The target, a PilZ domain protein from Desulfuromonadia: MEGRKSKRLSVEVGCWLVEMDGATCLYTFDLSDEGVAVITEDPLPVGRSVILQFFTPRSASAVTLKAQVVWSRLEPEGAMGLRFVEMDVRGRETLREFMRLLLEQRQRERPVR

The starting design, an 80-residue minibinder: NEIEEYVDEIEEEVIKNPGKIDVSDPEEMAEFRKEAREILEGVSKGELDLLKMGGFLLSLGNRKLMRPVQKVFFRFVKSQ

Modelled complex:
Amino acid sequence: MEGRKSKRLSVEVGCWLVEMDGATCLYTFDLSDEGVAVITEDPLPVGRSVILQFFTPRSASAVTLKAQVVWSRLEPEGAMGLRFVEMDVRGRETLREFMRLLLEQRQRERPVR
Amino acid sequence: NEIEEYVDEIEEEVIKNPGKIDVSDPEEMAEFRKEAREILEGVSKGELDLLKMGGFLLSLGNRKLMRPVQKVFFRFVKSQ
Repeated sequence: MEGRKSKRLSVEVGCWLVEMDGATCLYTFDLSDEGVAVITEDPLPVGRSVILQFFTPRSASAVTLKAQVVWSRLEPEGAMGLRFVEMDVRGRETLREFMRLLLEQRQRERPVR
Repeated sequence: NEIEEYVDEIEEEVIKNPGKIDVSDPEEMAEFRKEAREILEGVSKGELDLLKMGGFLLSLGNRKLMRPVQKVFFRFVKSQ
């Protein structure tokens, strides 16, 4: 069921949004091979390009990707969606490995009933 | 000292909105404060470790803490 073209994970993943004048830590609520959605009270305009750095509480390293805002909203809570851009083969492999590790971590933490 | 004042501010935010931290457990509070202190000490040496800071923020287990706690961190960063 979850082995299709892209796999969306609903896990505890953090994201640093890096711009020229600072960095902001945001919660993610959707992450896939092709993009991410984040919660933010200050969504960026559609078309804006940014650097994203993904991590978990247990990460020894981060996954850094370029992304472009493809939608934004203020309701029911502030959020924006971004698609990954300028990914080469190595970048895609790094993201897949990061996502594989997230799935593995989630299975180890098996929910109580 | 100055770092301890920032650690105290972060603790105040957590006490107001406890997430996964058991604020009644002295060992959890000591560990939480130690982690915050270590991040701030790194900043004072010019070492902004976003992985460590981000992991700390996620470990609090409450989205309501994300913005206020990182504001305390970045206020310290700007003061250095």

The site spanned target strands carrying Gly14, Trp16, Cys25, Tyr27 and Phe55, bordered by the Thr56–Ala62 loop and the acidic Glu12, Glu41, Asp42 and Glu77. The binder met it mainly with helices 3 and 4. All structures and binding effects described here were computed, not observed.

The first variant put threonine in place of Leu57, isoleucine in place of Leu58 and alanine in place of Arg63. Leu57 had rested on target Trp16 and Cys25, Leu58 on a patch including target Gly14, Tyr27 and Phe55, and Arg63 had paired with target Glu77. The prediction: a far worse binder. No reliable pose emerged, perhaps because hydrophobic surface and a salt bridge were removed together.

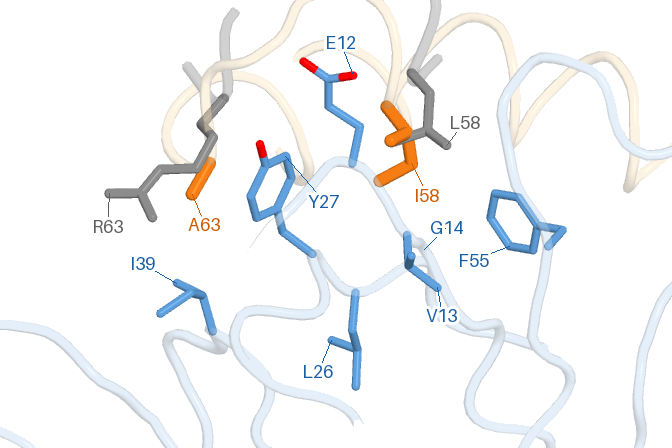
Isoleucine at 58 and alanine at 63 near target Gly14, Tyr27 and Phe55, with old side chains gray, new ones orange and target residues blue. Here and below, any dashes link polar atoms that lie close in one sampled model; the text follows the consensus of the predictions, so the two can differ.

Next came valine in place of Leu51, alanine in place of Leu57 and tyrosine in place of Arg63. Leu51 had lain against target Phe55, Ala60 and Ser61, and the other two against the target's Trp16 and Tyr27 regions, respectively. The computed outcome, relative to the working design, was a large loss. The complex could not be placed with confidence; shortening two leucines may have hollowed the interface.

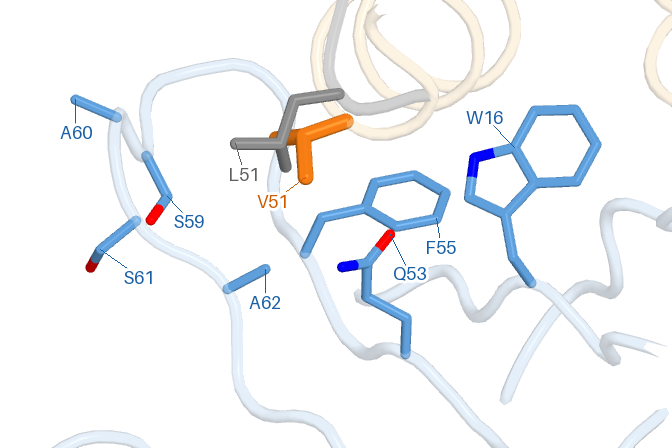
Valine at 51 with target Phe55, Ala60 and Ser61.

With leucine in place of Gly61, a loop residue that grazed target Tyr27, predicted binding was reduced. The leucine only brushed target Arg8, Ser10, Glu12 and Tyr27, probably too little to repay the loss of glycine's flexibility between helices 3 and 4.

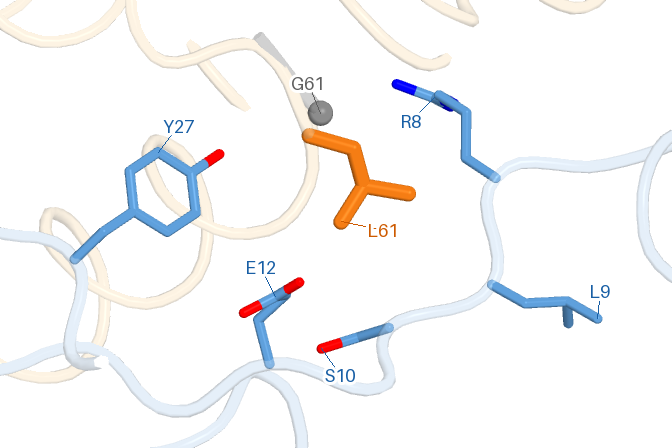
Leucine at 61 near target Ser10, Glu12 and Tyr27, with the old binder laid onto the new pose.

Helix 3 was then changed by asparagine in place of Gly54, valine in place of Gly55 and phenylalanine in place of Leu58. Both glycines had skimmed target Phe55, which Leu58 contacted fully. What followed for modelled binding was severe impairment. No dependable pose was found, possibly because the added bulk held the helix off the target.

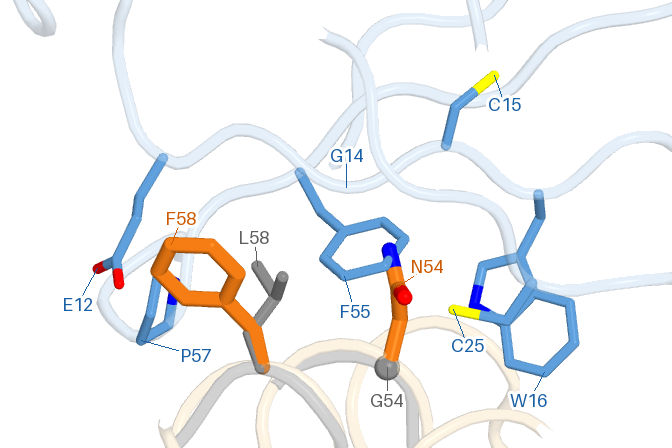
Phenylalanine at 58 and asparagine at 54 near target Gly14, Trp16 and Phe55, with the variant laid onto the earlier pose.

Another variant had lysine in place of Glu5, which made no lasting target contact, and arginine in place of Gly55, which lay lightly against target Phe55 and Pro57. It was predicted to bind far more tightly and became the working design. Arg55 ran along target Pro57, Arg58 and Ser59, hydrogen-bonding to the backbone of Pro57 and Ser59. That grip on the loop is the likelier explanation, although Lys5, still out of contact, was never tested separately.

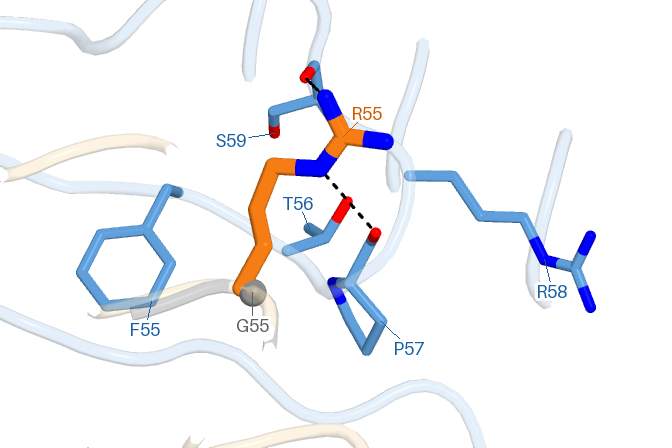
Arginine at 55 with target Pro57, Arg58 and Ser59.

Lysine in place of Glu28, away from the interface, and isoleucine in place of Leu58, which touched target Glu12 to Gly14, Tyr27 and Phe55 to Pro57: no real change in predicted binding. Ile58 let go of target Glu12 and Val13 but made a backbone hydrogen bond to Tyr27, apparently an even trade. Neither mutation was kept at this point.

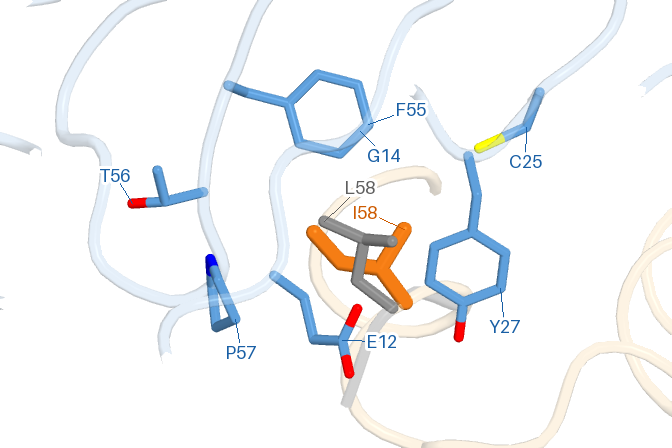
Isoleucine at 58 with target Gly14, Tyr27 and Phe55.

The next variant placed alanine at Gly54, aspartate at Arg55 and methionine at Leu58. These had respectively skimmed target Trp16, held the target's Pro57 loop and covered its Gly14 patch. The expected outcome was a heavy loss. No credible pose remained. Aspartate cannot donate arginine's hydrogen bonds, a plausible cause, though either companion mutation could have contributed.

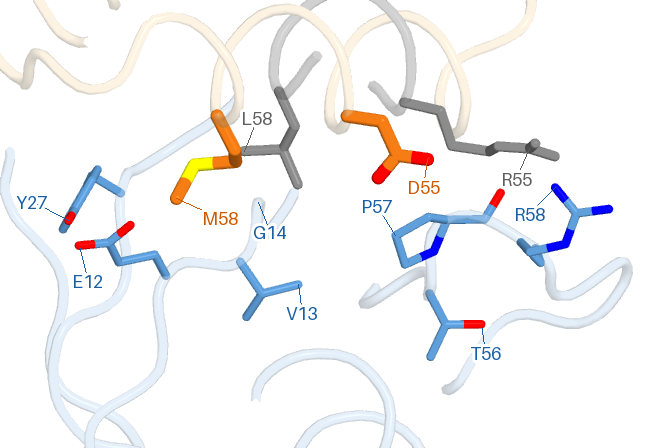
Methionine at 58 and aspartate at 55 near target Tyr27, Pro57 and Arg58.

Lysine in place of Glu28 and isoleucine in place of Leu58 returned, joined by leucine in place of Met66, which sat on target Cys25, Leu26 and Tyr27. Predicted binding was enhanced, and all three entered the working design. Ile58 again bonded to target Tyr27, while Leu66 kept methionine's partners. Since the other two mutations had been neutral together, Leu66 appeared to make the difference, perhaps by covering the same strand with a less flexible side chain.

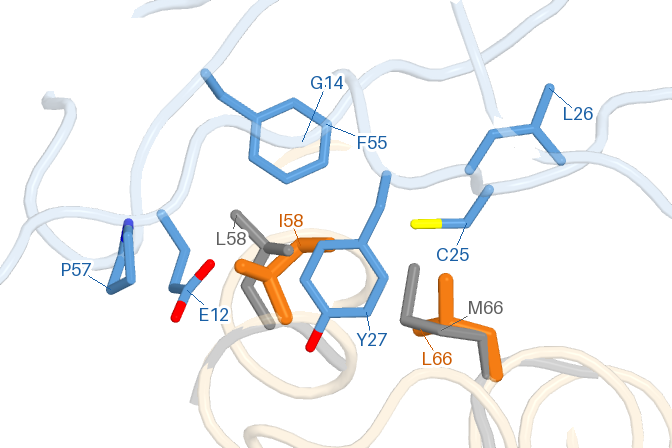
Isoleucine at 58 and leucine at 66 with target Cys25, Tyr27 and Phe55.

The binder then received tyrosine in place of Ile58, histidine in place of Arg67 and isoleucine in place of Phe74. Besides the central contacts of Ile58, these positions had supplied salt bridges to target Glu41 and Asp42 and packing against target Trp16. Modelled binding was badly impaired. Tyr58 lost target Cys25, Tyr27 and Pro57, His67 held nothing steadily, and Ile74 merely grazed target Ala23. Any of these losses could have mattered.

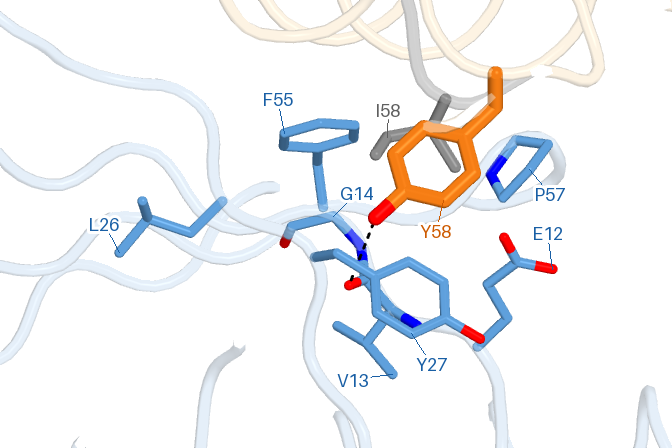
Tyrosine at 58 with target Glu12, Val13, Gly14 and Phe55.

Phenylalanine went in place of each of Leu48, a loop residue off the interface, and Ile58 and Leu66, which shared target Cys25 and Tyr27. This binder was predicted to be far looser than the working design. Phe58 made broad contact but lacked the hydrogen bond to target Tyr27, Phe66 retained only target Cys25, and Arg55 lost its bond to target Pro57. The rings may have been too bulky for the helices to seat properly.

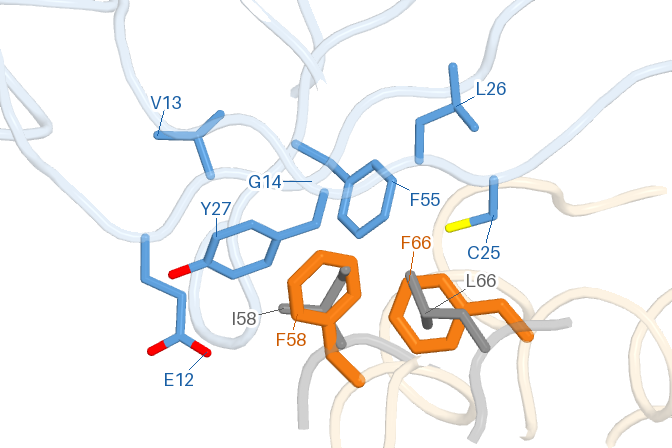
Phenylalanines at 58 and 66 with target Gly14, Cys25 and Tyr27.

Glutamate in place of Leu51, leucine in place of Arg55 and leucine in place of Ile58 altered residues that had touched target Phe55, the Pro57 loop and Tyr27, respectively. The forecast: a much worse binder. Glu51 made only glancing contacts, Leu55 reached the target loop without hydrogen bonds, and Leu58 lost the bond to target Tyr27. A charge beside target Phe55 and a nonpolar group beside loop backbone both looked poorly matched.

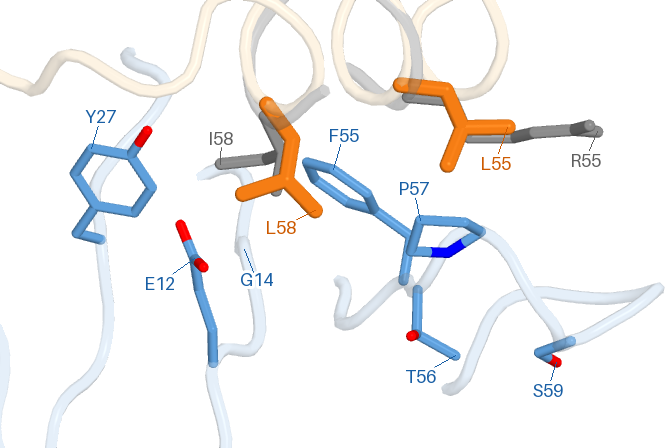
Leucines at 55 and 58 with target Tyr27, Phe55 and Pro57.

Proline in place of Asn1, which had no stable target contact, was paired with methionine in place of Leu66, on target Cys25 to Tyr27. The computed outcome was a loss. Met66 touched the same residues and Ile58 added target Thr56, so the contacts did not explain it. The result agreed with the earlier preference for leucine at 66, though Pro1 may have played a part.

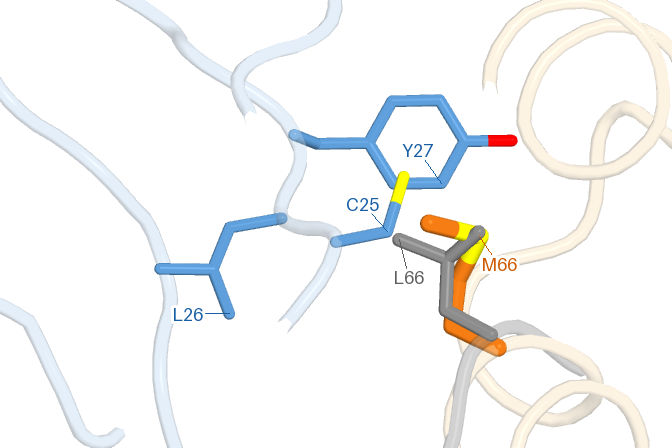
Methionine at 66 with target Cys25, Leu26 and Tyr27.

The following variant carried tyrosine in place of Leu50, lysine in place of Arg67 and phenylalanine in place of Gln70. Leu50 had held target Trp16, Arg67 the target's acidic pair, and Gln70 had hydrogen-bonded to the backbone of target Cys25. With these applied, binding was expected to weaken. Tyr50 preserved the packing and backbone bond to target Trp16, but Lys67 reached only Asp42. Phe70 gave up the Cys25 bond and settled on Trp16, seemingly displacing binder Phe74.

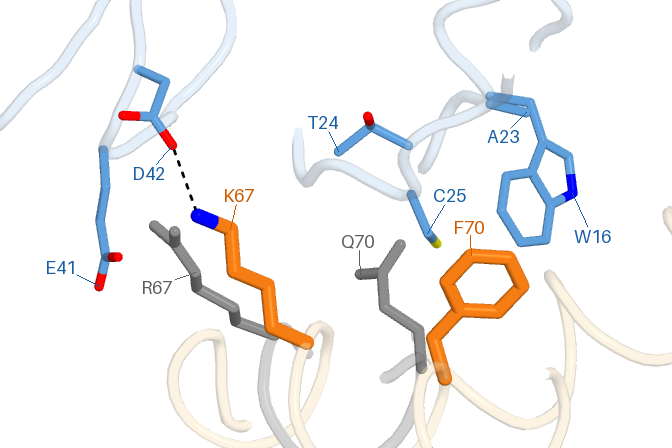
Phenylalanine at 70 and lysine at 67 near target Trp16, Cys25 and Asp42.

A single mutation put alanine in place of Leu51, which had leaned on target Phe55 and Ser61. What followed was a large predicted impairment. Ala51 reached neither, only brushing target Trp16, and Ile58 lost target Pro57. Leucine's length evidently helped anchor helix 3.

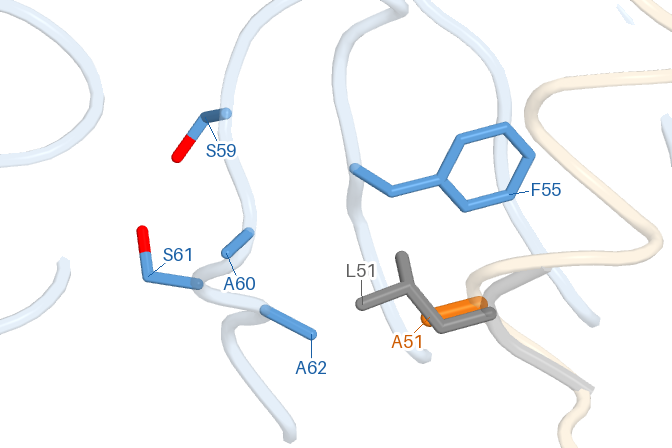
Alanine at 51 with target Phe55, Ala60 and Ser61.

Lysine in place of Pro68, a helix 4 residue without persistent target contact, gave a binder predicted to be tighter, and it joined the working design. Lys68 also stayed clear of the target. Gln70 gained target Thr24 and Ile58 gained Thr56, while Leu66 lost Leu26. The effect was presumably indirect: removing a proline can regularize a helix, and positive charge may suit the target's acidic edge.

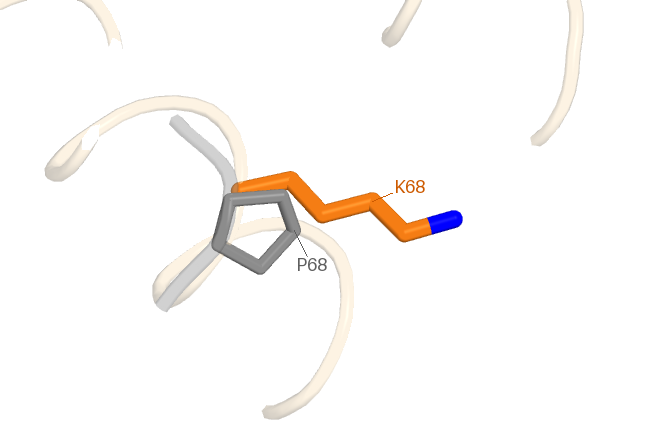
Lysine at 68, with no target residue close enough to be drawn.

Valine in place of Ile58, over target Gly14, Tyr27 and Phe55, and valine in place of Arg67, paired with target Glu41 and Asp42: essentially unchanged predicted binding. Neither was adopted. Val58 kept the backbone bond to target Tyr27 and most of the packing, and binder Ser59 picked up target Pro57. Val67 lost both salt bridges, suggesting that they were dispensable or that the loss was offset.

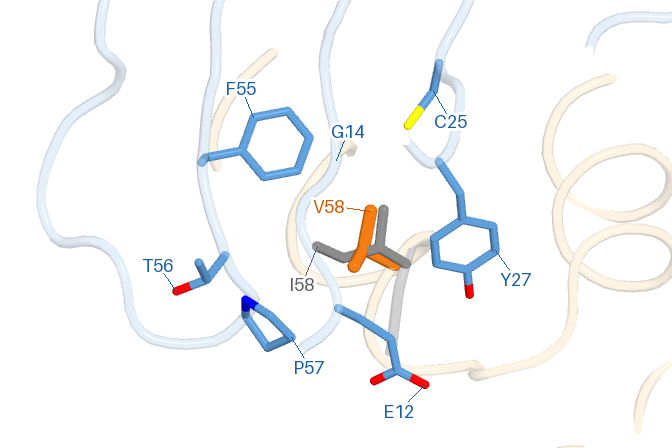
Valine at 58 with target Gly14, Tyr27 and Phe55.

The best design overall carried Lys5, Lys28, Arg55, Ile58, Leu66 and Lys68. It had a confidently modelled interface and was predicted to bind far better than the start: NEIEKYVDEIEEEVIKNPGKIDVSDPEKMAEFRKEAREILEGVSKGELDLLKMGRFLISLGNRKLLRKVQKVFFRFVKSQ

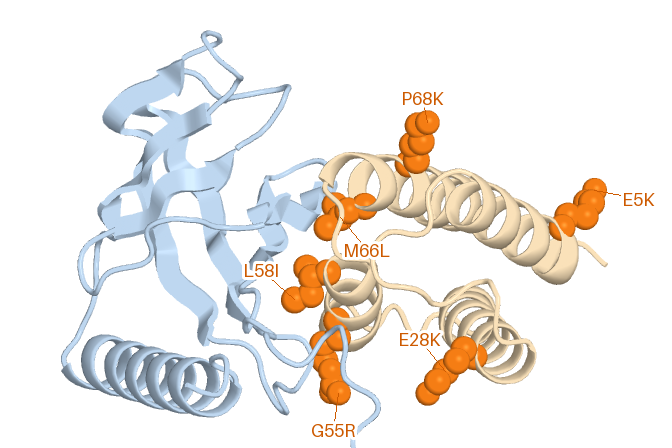
The final complex, with the target pale blue, the binder pale orange and side chains that differ from the start as orange spheres.

The predictions favored a compact aliphatic core on this target: leucine at binder position 51 against target Phe55, isoleucine or perhaps valine at 58 over target Gly14 and Tyr27, and leucine at 66 along target Cys25 and Tyr27. Binder Leu50, Met53, Leu57 and Phe74 covered target Trp16, though none was tested alone. Around that core, the favored designs bonded to target backbone, with Arg55 reaching Pro57 and Ser59 and Gln70 reaching Cys25. Binder Lys20, Arg63 and Arg67 met the target's acidic rim, with Arg67 appearing replaceable.

The clearest things to avoid, by the same predictions, were alanine at 51, leucine in place of Gly61 and proline at 68. Aromatic rings at 58, 66 or 70, shorter residues at 57, replacements for Gly54 and the removal of Arg55 also fared poorly, but always alongside other mutations.